# Design review of a minibinder against archaeal Alba

An arginine in a loop of Alba, an archaeal DNA/RNA-binding protein, marked the site of this 75-residue minibinder. Beside it lay a phenylalanine and a helix bearing two methionines. All structures and outcomes described here were computed, and remain plausible but unverified predictions.

Target sequence: MDVEHAKKEKVSKNSENTVFVGNKPLMSYVTSTVMQLKTVPEVTIKARGKFISKAVDITEVIRKRFLKEQIPEIKEIKIGTEEYSQDSRQIKVSTIDIILANRA

Starting binder sequence: DKKNSMEIEVYEEEKKDENGNSEEEIVVKMKVGGKVYKFKLLILEDESEEEIKEIKRAMREGAKEFAERILKKLQ

Structure prediction before any mutation:
Amino acid sequence: MDVEHAKKEKVSKNSENTVFVGNKPLMSYVTSTVMQLKTVPEVTIKARGKFISKAVDITEVIRKRFLKEQIPEIKEIKIGTEEYSQDSRQIKVSTIDIILANRA
Amino acid sequence: DKKNSMEIEVYEEEKKDENGNSEEEIVVKMKVGGKVYKFKLLILEDESEEEIKEIKRAMREGAKEFAERILKKLQ
């Protein structure tokens, strides 16, 4: 019995408002995220695997080091798993999406 | 290409709060796509001069990345 269920895609609508966390300095991501929030109502900080803790760090810096300006709210935190093929092998990696939004 | 350029300034600024206490901030000011963007970050008392220098470099990099996204959308 090897029937796979078709999975419904539950994905953010586009990646234009997404900051993908990687090896750059933490404050680079903080700055980019804050700048984007000046132009769009929501930004998603997305990270995989070892970078998940860094995504949390970025979020906490944003929340704690703003001066008198609008501090964005954490609208949602989603965790999950992404699977992809690389060199004919299936790879699974943990993910986090942190959705930051300007307060209404 | 003057209107398609970016200008990024990262500098330190001292500010007095309501009680007259000094607060030091890093300011990022960016001009791109005909608009001005500003972001301010409080400098913590336990941050050394070297740490602040590294923070400023990282903030400039993040601002540049955002500005490049803006310019690509404007084409």

At the start, the binder's third strand ran past that arginine, target R65, while its helix lay against the target helix carrying M27 and M35. Each step made two replacements in the parent, the best design up to that point.

## 1. L41P and A58L

Following L41P and A58L, the target was predicted to be bound far worse than by the parent. Binder L41, on the third strand, had rested against target M27 and R65, and helix residue A58 against target P25, M27 and S28. The variant could not be placed reliably. Proline may have disrupted the strand, or leucine may have fitted poorly.

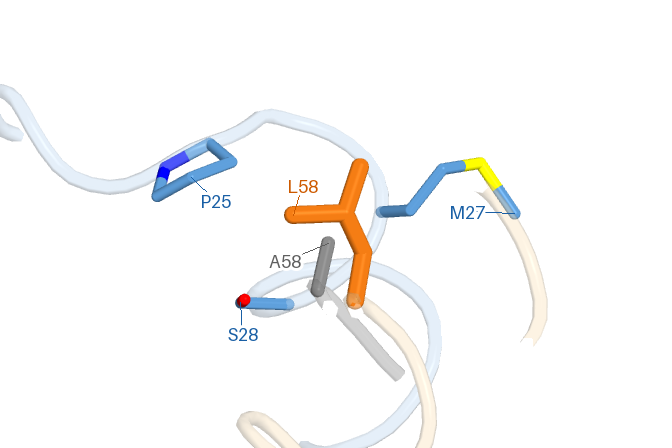
A58L is shown with the old side chain in gray, the new in orange, and target P25, M27 and S28 in blue. Throughout, dashed lines are the polar contacts of just the one model drawn; the text follows the consensus of the predictions, so the two can differ.

## 2. E23D and E61D

Versus the parent, the E23D and E61D variant was predicted to bind about equally well, and was not kept. Binder position 23, on the second strand, had no lasting contact in either form. Helix residue E61 had grazed target K24, P25 and S28, whereas the shorter aspartate brushed only S28. Both replacements conserved charge where there was little contact to lose.

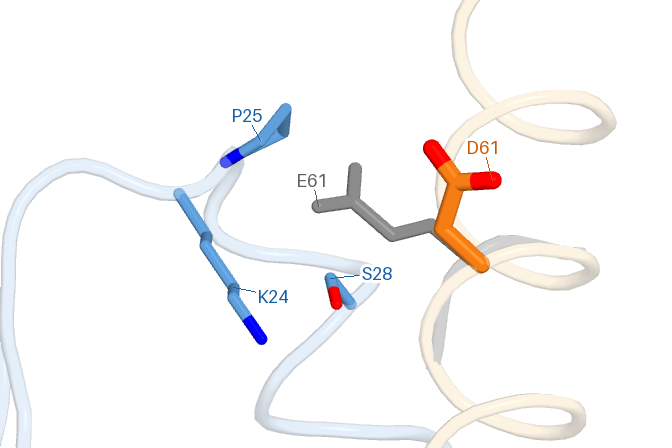
E61D is shown with target K24, P25 and S28.

## 3. L41E and A63Q

L41E with A63Q seemed to diminish modelled affinity greatly. No dependable pose remained. Glutamate put a charge where binder L41 had met target M27, while glutamine enlarged a helix residue that had just reached target T31 and M35. Either polar group could have been costly beside methionine.

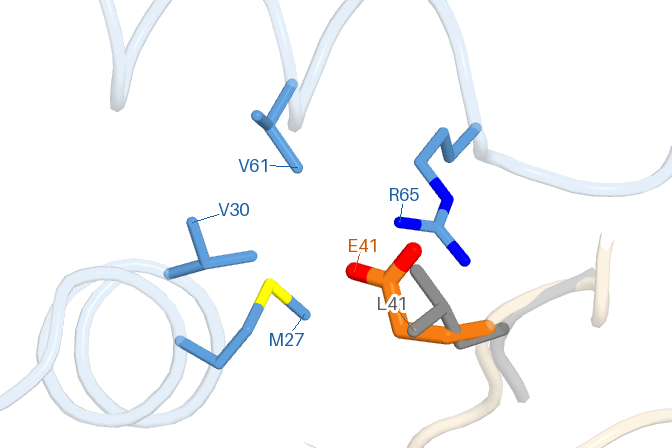
L41E is shown laid onto the parent's pose, with target M27, V30, V61 and R65.

## 4. V28Y and L41K

The model's output for V28Y and L41K was severely impaired binding. Binder V28, on the second strand, had touched target M35, but the variant had no trustworthy pose. Tyrosine may have crowded that spot, and lysine may have repelled target R65. Three collapses now shared the loss of binder L41, suggesting a need for a hydrophobic, strand-compatible residue, although none isolated it.

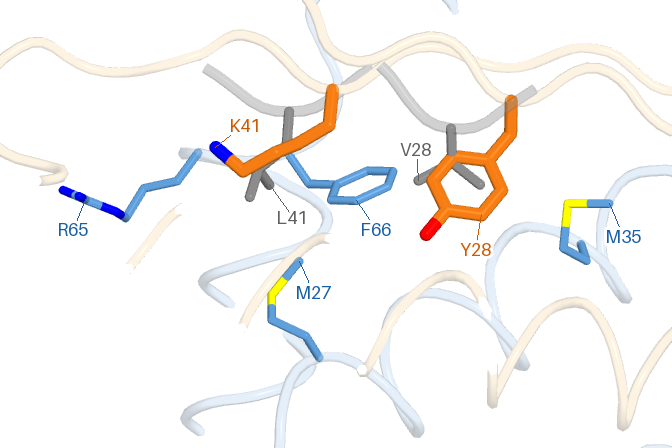
L41K and V28Y are shown with target M27, M35, R65 and F66.

## 5. A58V and R69F

After A58V and R69F, the target was expected to be bound less well than by the parent. Valine kept alanine's contacts with target P25, M27 and S28, but binder G62 lost its backbone hydrogen bond to S28. Further along the binder helix, F69 could not reproduce arginine's hydrogen bond to target Q36. Either lost bond may have contributed.

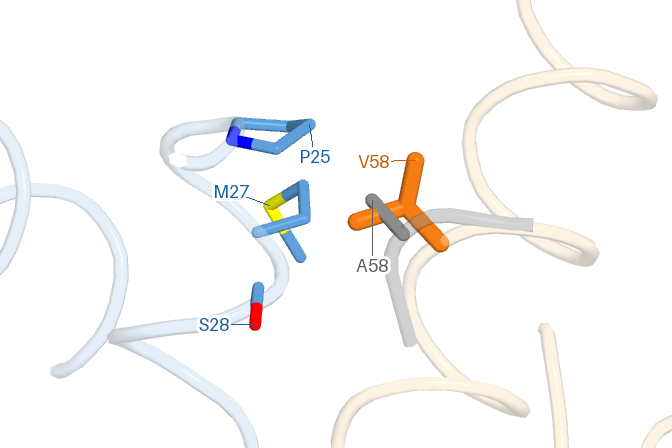
A58V is shown with target P25, M27 and S28.

## 6. A58E and E65D

Compared with the parent, the A58E and E65D variant was predicted to be the stronger binder, and became the new parent. Binder E58 stayed against target P25 and M27 and made a backbone hydrogen bond to S28, as binder G62 lost its own. Helix residue D65 preserved the salt bridge to target K24. An extra acid near that lysine may have helped, but neither replacement could be credited alone.

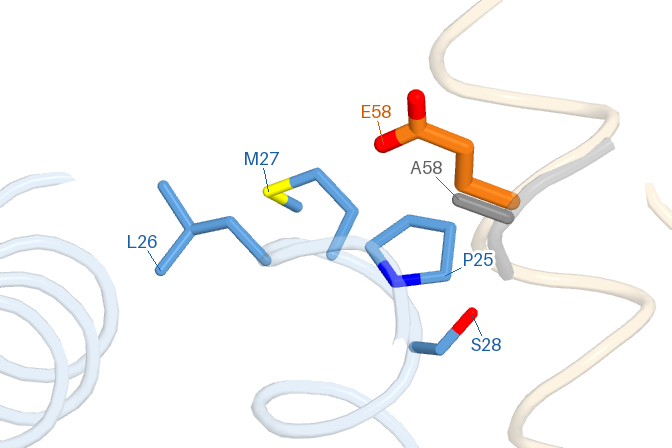
A58E is shown with target P25, L26, M27 and S28.

## 7. L42R and K73F

L42R with K73F appeared to leave computed affinity intact, and the parent stayed. On the third strand, R42 kept leucine's packing and backbone bonds with target R65 and added a hydrogen bond to the backbone of target K64. Backbone pairing depends little on side-chain identity, which may explain the tolerance. Binder helix position 73 made no stable contact before or after.

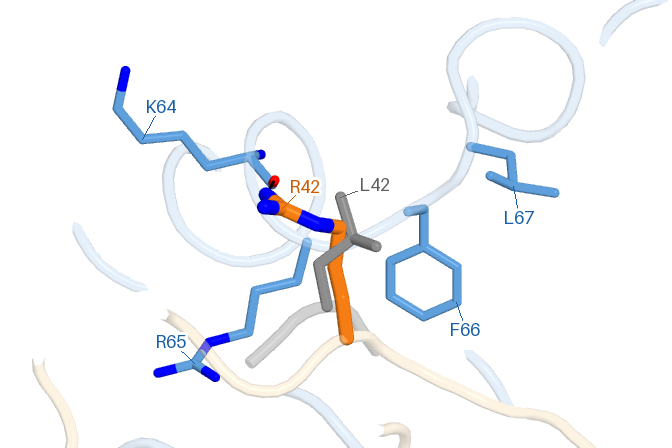
L42R is shown with target K64, R65, F66 and L67.

## 8. F39E and L42F

For F39E and L42F, the model indicated improved binding, and both third-strand replacements were carried forward. Binder E39 gave up target T31, retained V34, M35 and F66, reached K68 and formed a salt bridge with target K38. Binder F42 kept the backbone bonds to target R65 and spread onto K64 and L67. Charge pairing and broader coverage of the loop were both plausible causes.

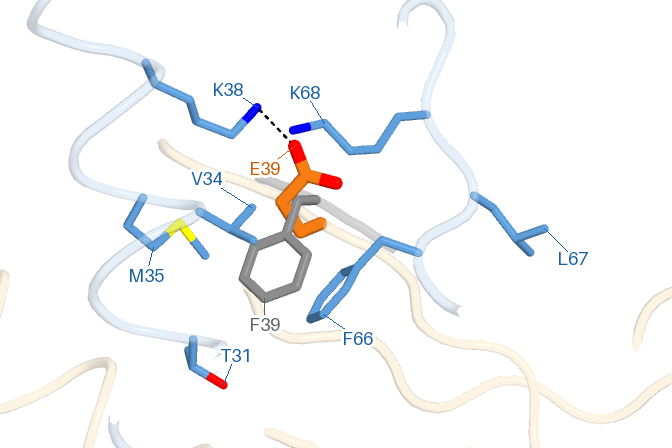
F39E is shown with target T31, V34, M35, K38, F66, L67 and K68.

## 9. K38Y and R69T

Following K38Y and R69T, predicted binding was weaker than the parent's. Binder Y38 maintained the third strand's backbone hydrogen bond to target K38. The short T69, however, lost arginine's bonds to target Q36 and to the backbone of S15 and E16. Binder K40 also parted from target L67, so the cost may have arisen in either helix or strand.

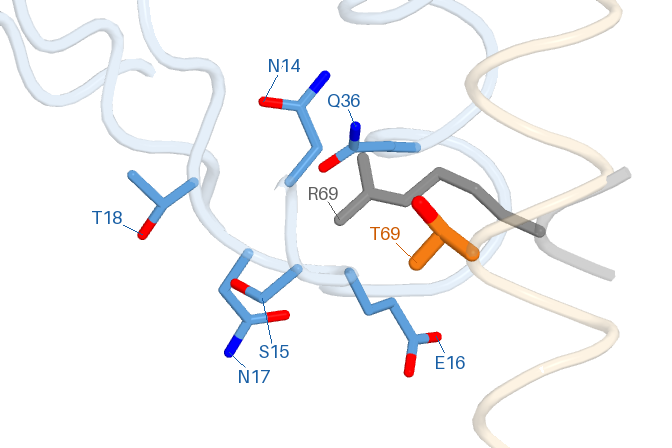
R69T is shown with target residues including S15, E16 and Q36.

## 10. E58L and M59Y

Against the parent, the E58L and M59Y variant was modelled as a far weaker binder. In the binder helix, E58 had covered target P25 and M27, and M59 had lain against target M27 and F66. No convincing pose survived. Rigid tyrosine may not have fitted where flexible methionine did, though leucine at 58 had now accompanied two collapses.

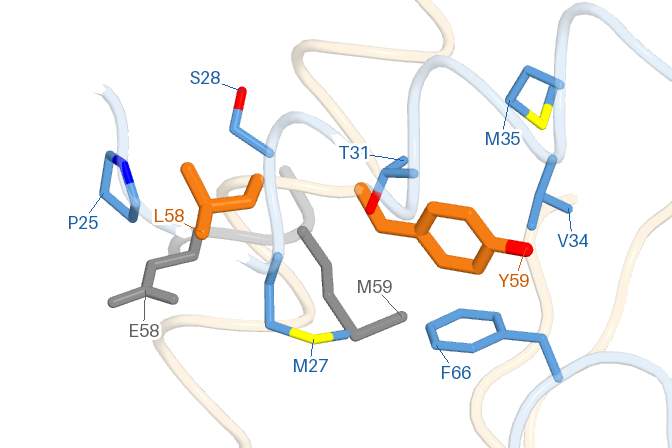
E58L and M59Y are shown with target P25, M27, S28, T31, V34, M35 and F66.

## 11. L44Q and F66N

L44Q with F66N seemed to reduce predicted affinity. In the binder loop, Q44 leaned on target R65 as leucine had. In the helix, N66 still met target M35 and Q36 but no longer reached T39. A small polar side chain probably covered this surface less well than the ring, although the pair was not separated.

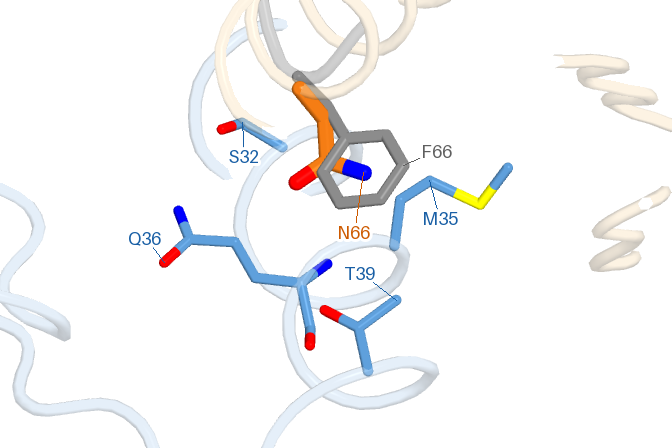
Binder F66N is shown with target S32, M35, Q36 and T39.

## 12. E47D and K73L

The model reported impaired binding for E47D and K73L. Binder loop residue D47 kept the salt bridge to target R65, and position 73 only skimmed target E16 in either form. These local contacts did not explain the decline. Elsewhere, binder E25 and K40 lost their hold on target L67, perhaps because the shorter acid shifted the pose.

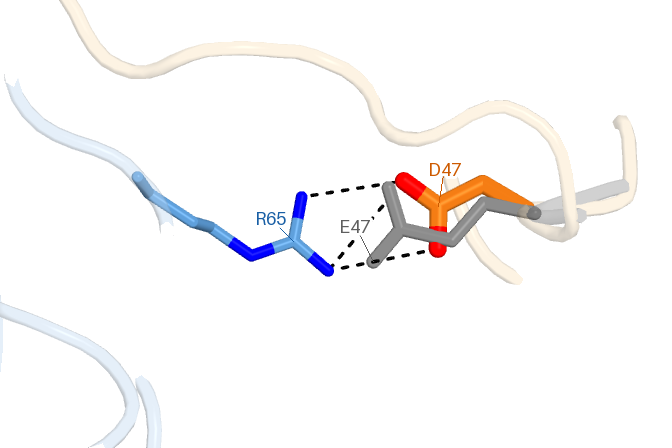
E47D is shown with target R65, the old binder laid onto the new pose.

## 13. E47D and A63L

With E47D and A63L, the target was predicted to be held less tightly than by the parent. Binder D47 again paired with target R65, and L63 turned a glancing contact with target T31 into packing against T31 and M35. Binder M30 and E39 lost M35, however, so leucine may have displaced its neighbours. Both D47 variants also lost the backbone bond between binder K40 and target L67.

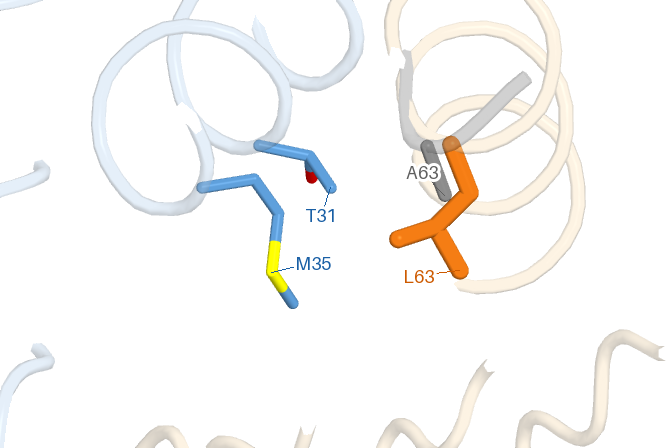
A63L is shown with target T31 and M35.

## 14. E25D and L41F

Versus the parent, the E25D and L41F variant was computed to be about as good a binder, and was not adopted. Binder F41 kept target R65 and F66 and added V34, while D25, on the second strand, let go of target L67. Gain and loss may have cancelled. Tolerance of phenylalanine fitted a preference for hydrophobic strand residues at 41.

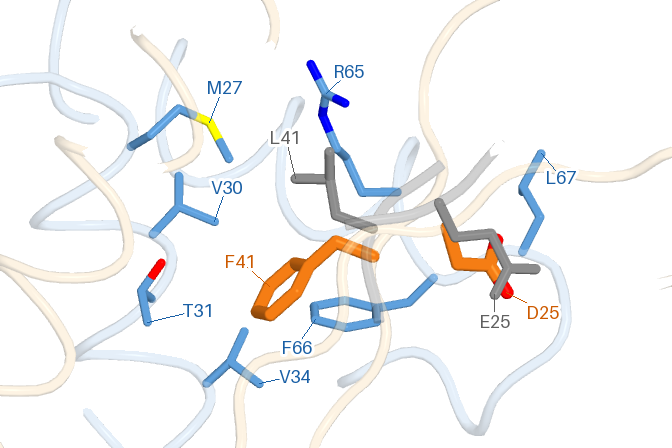
L41F and E25D are shown with target residues including V34, R65, F66 and L67.

## 15. D65E and F66L

D65E with F66L appeared to cut modelled affinity sharply. Binder E65 retained the salt bridge to target K24, while L66 kept target M35 and Q36 but lost T39. The third strand also lost backbone bonds to target K38 and L67. As in step 11, removing the ring accompanied a decline, although the local changes hardly explained its size.

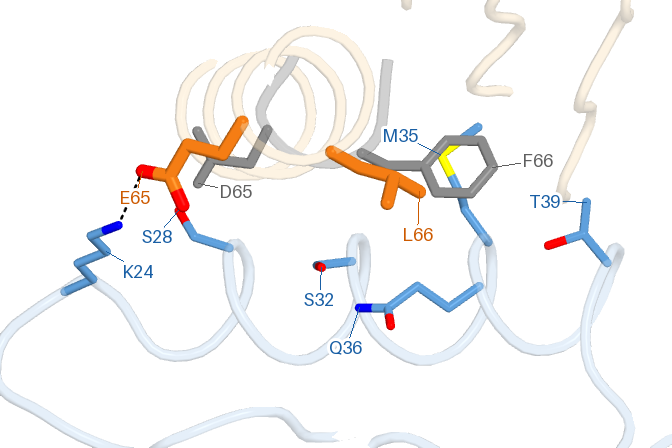
Binder F66L and D65E are shown with target K24, S28, S32, M35, Q36 and T39.

## 16. L44E and D65S

The model's output for L44E and D65S was essentially unaltered binding, so the parent remained. Binder E44 stayed against target R65 and added a salt bridge to it, while S65 gave up the bridge to target K24. One ion pair may have offset the other, or neither may have mattered much.

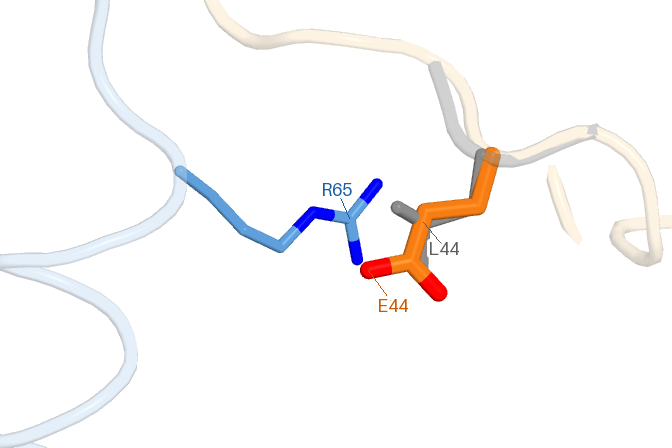
L44E is shown with target R65.

## 17. K38I and K40L

Following K38I and K40L, the target was predicted to be bound better, and this variant became the parent. Binder I38 exchanged a backbone bond to target K38 for packing against M35 and K38. Binder position 40 left target L67 for the hydrophobic V34, M35 and F66.

Binder L41 now met target L67, binder F42 reached target M27, and binder I43 held the backbone bonds to target R65, suggesting that the strand had shifted register. Removing two positive charges near a basic surface may also have helped.

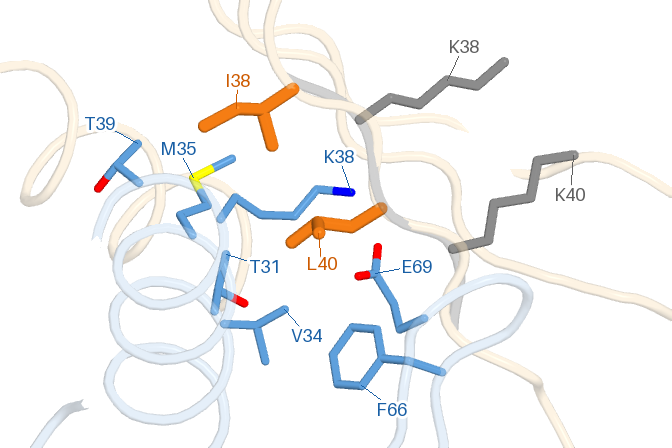
Binder K40L and K38I are shown with target residues including V34, M35, K38 and F66.

## 18. E61V and F66Y

Beside the parent, the E61V and F66Y variant was expected to bind about equally, and was not kept. Binder V61 traded a hydrogen bond to target S28 for packing against it. Binder Y66 preserved the ring's contacts with target M35 and Q36 and added a hydrogen bond to T39, possibly balancing that loss.

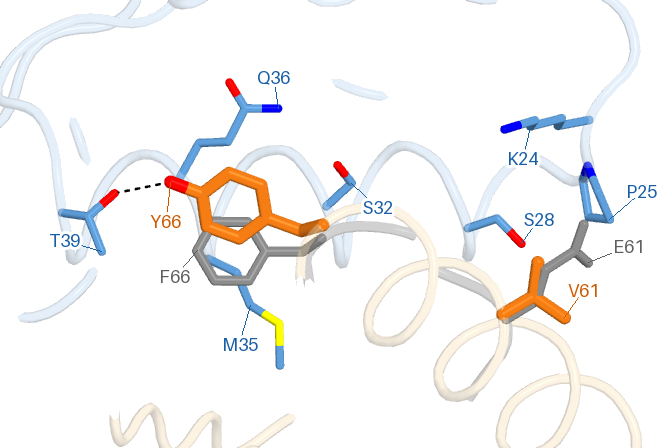
Binder F66Y and E61V are shown with target residues including S28, M35, Q36 and T39.

## The final design and what the target favored

The best design came from step 17 and was predicted to bind far better than the start, with a confidently modelled interface. It carried K38I, F39E, K40L, L42F, A58E and E65D.

Final binder sequence: DKKNSMEIEVYEEEKKDENGNSEEEIVVKMKVGGKVYIELLFILEDESEEEIKEIKREMREGAKDFAERILKKLQ

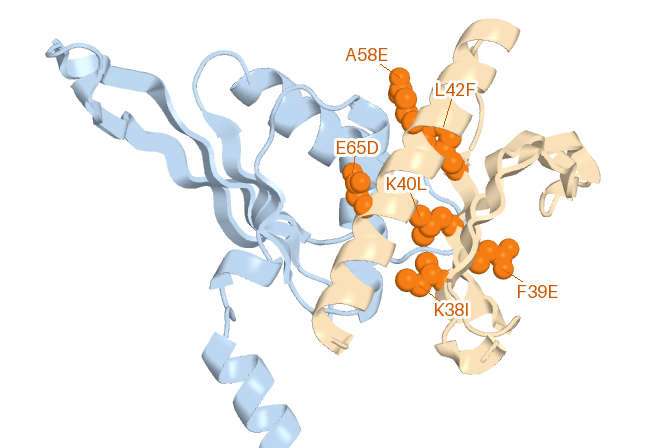
The final complex is shown with the target in pale blue, the binder in pale orange and the side chains that differ from the start as orange spheres.

The predictions favored a hydrophobic binder strand, with I38, L40, L41 and F42 covering target M27, V34, M35, F66 and L67. Target R65 was held by backbone pairing with binder I43 and by salt bridges from binder E45 and E47. In the binder helix, they favored glutamate at 58 beside target P25, M27 and S28, methionine at 59, a small residue at 63, and an aromatic ring at 66 over target M35 and Q36. Binder D65 paired with target K24, though it was dispensable alongside L44E.

The predictions disfavored variants with proline or a charge at binder position 41, leucine or valine at 58, tyrosine at 59, larger residues at 63, a shorter acid at 47, or loss of the ring at 66 or the arginine at 69. Each preference was inferred from paired replacements, mostly made before the strand's apparent shift.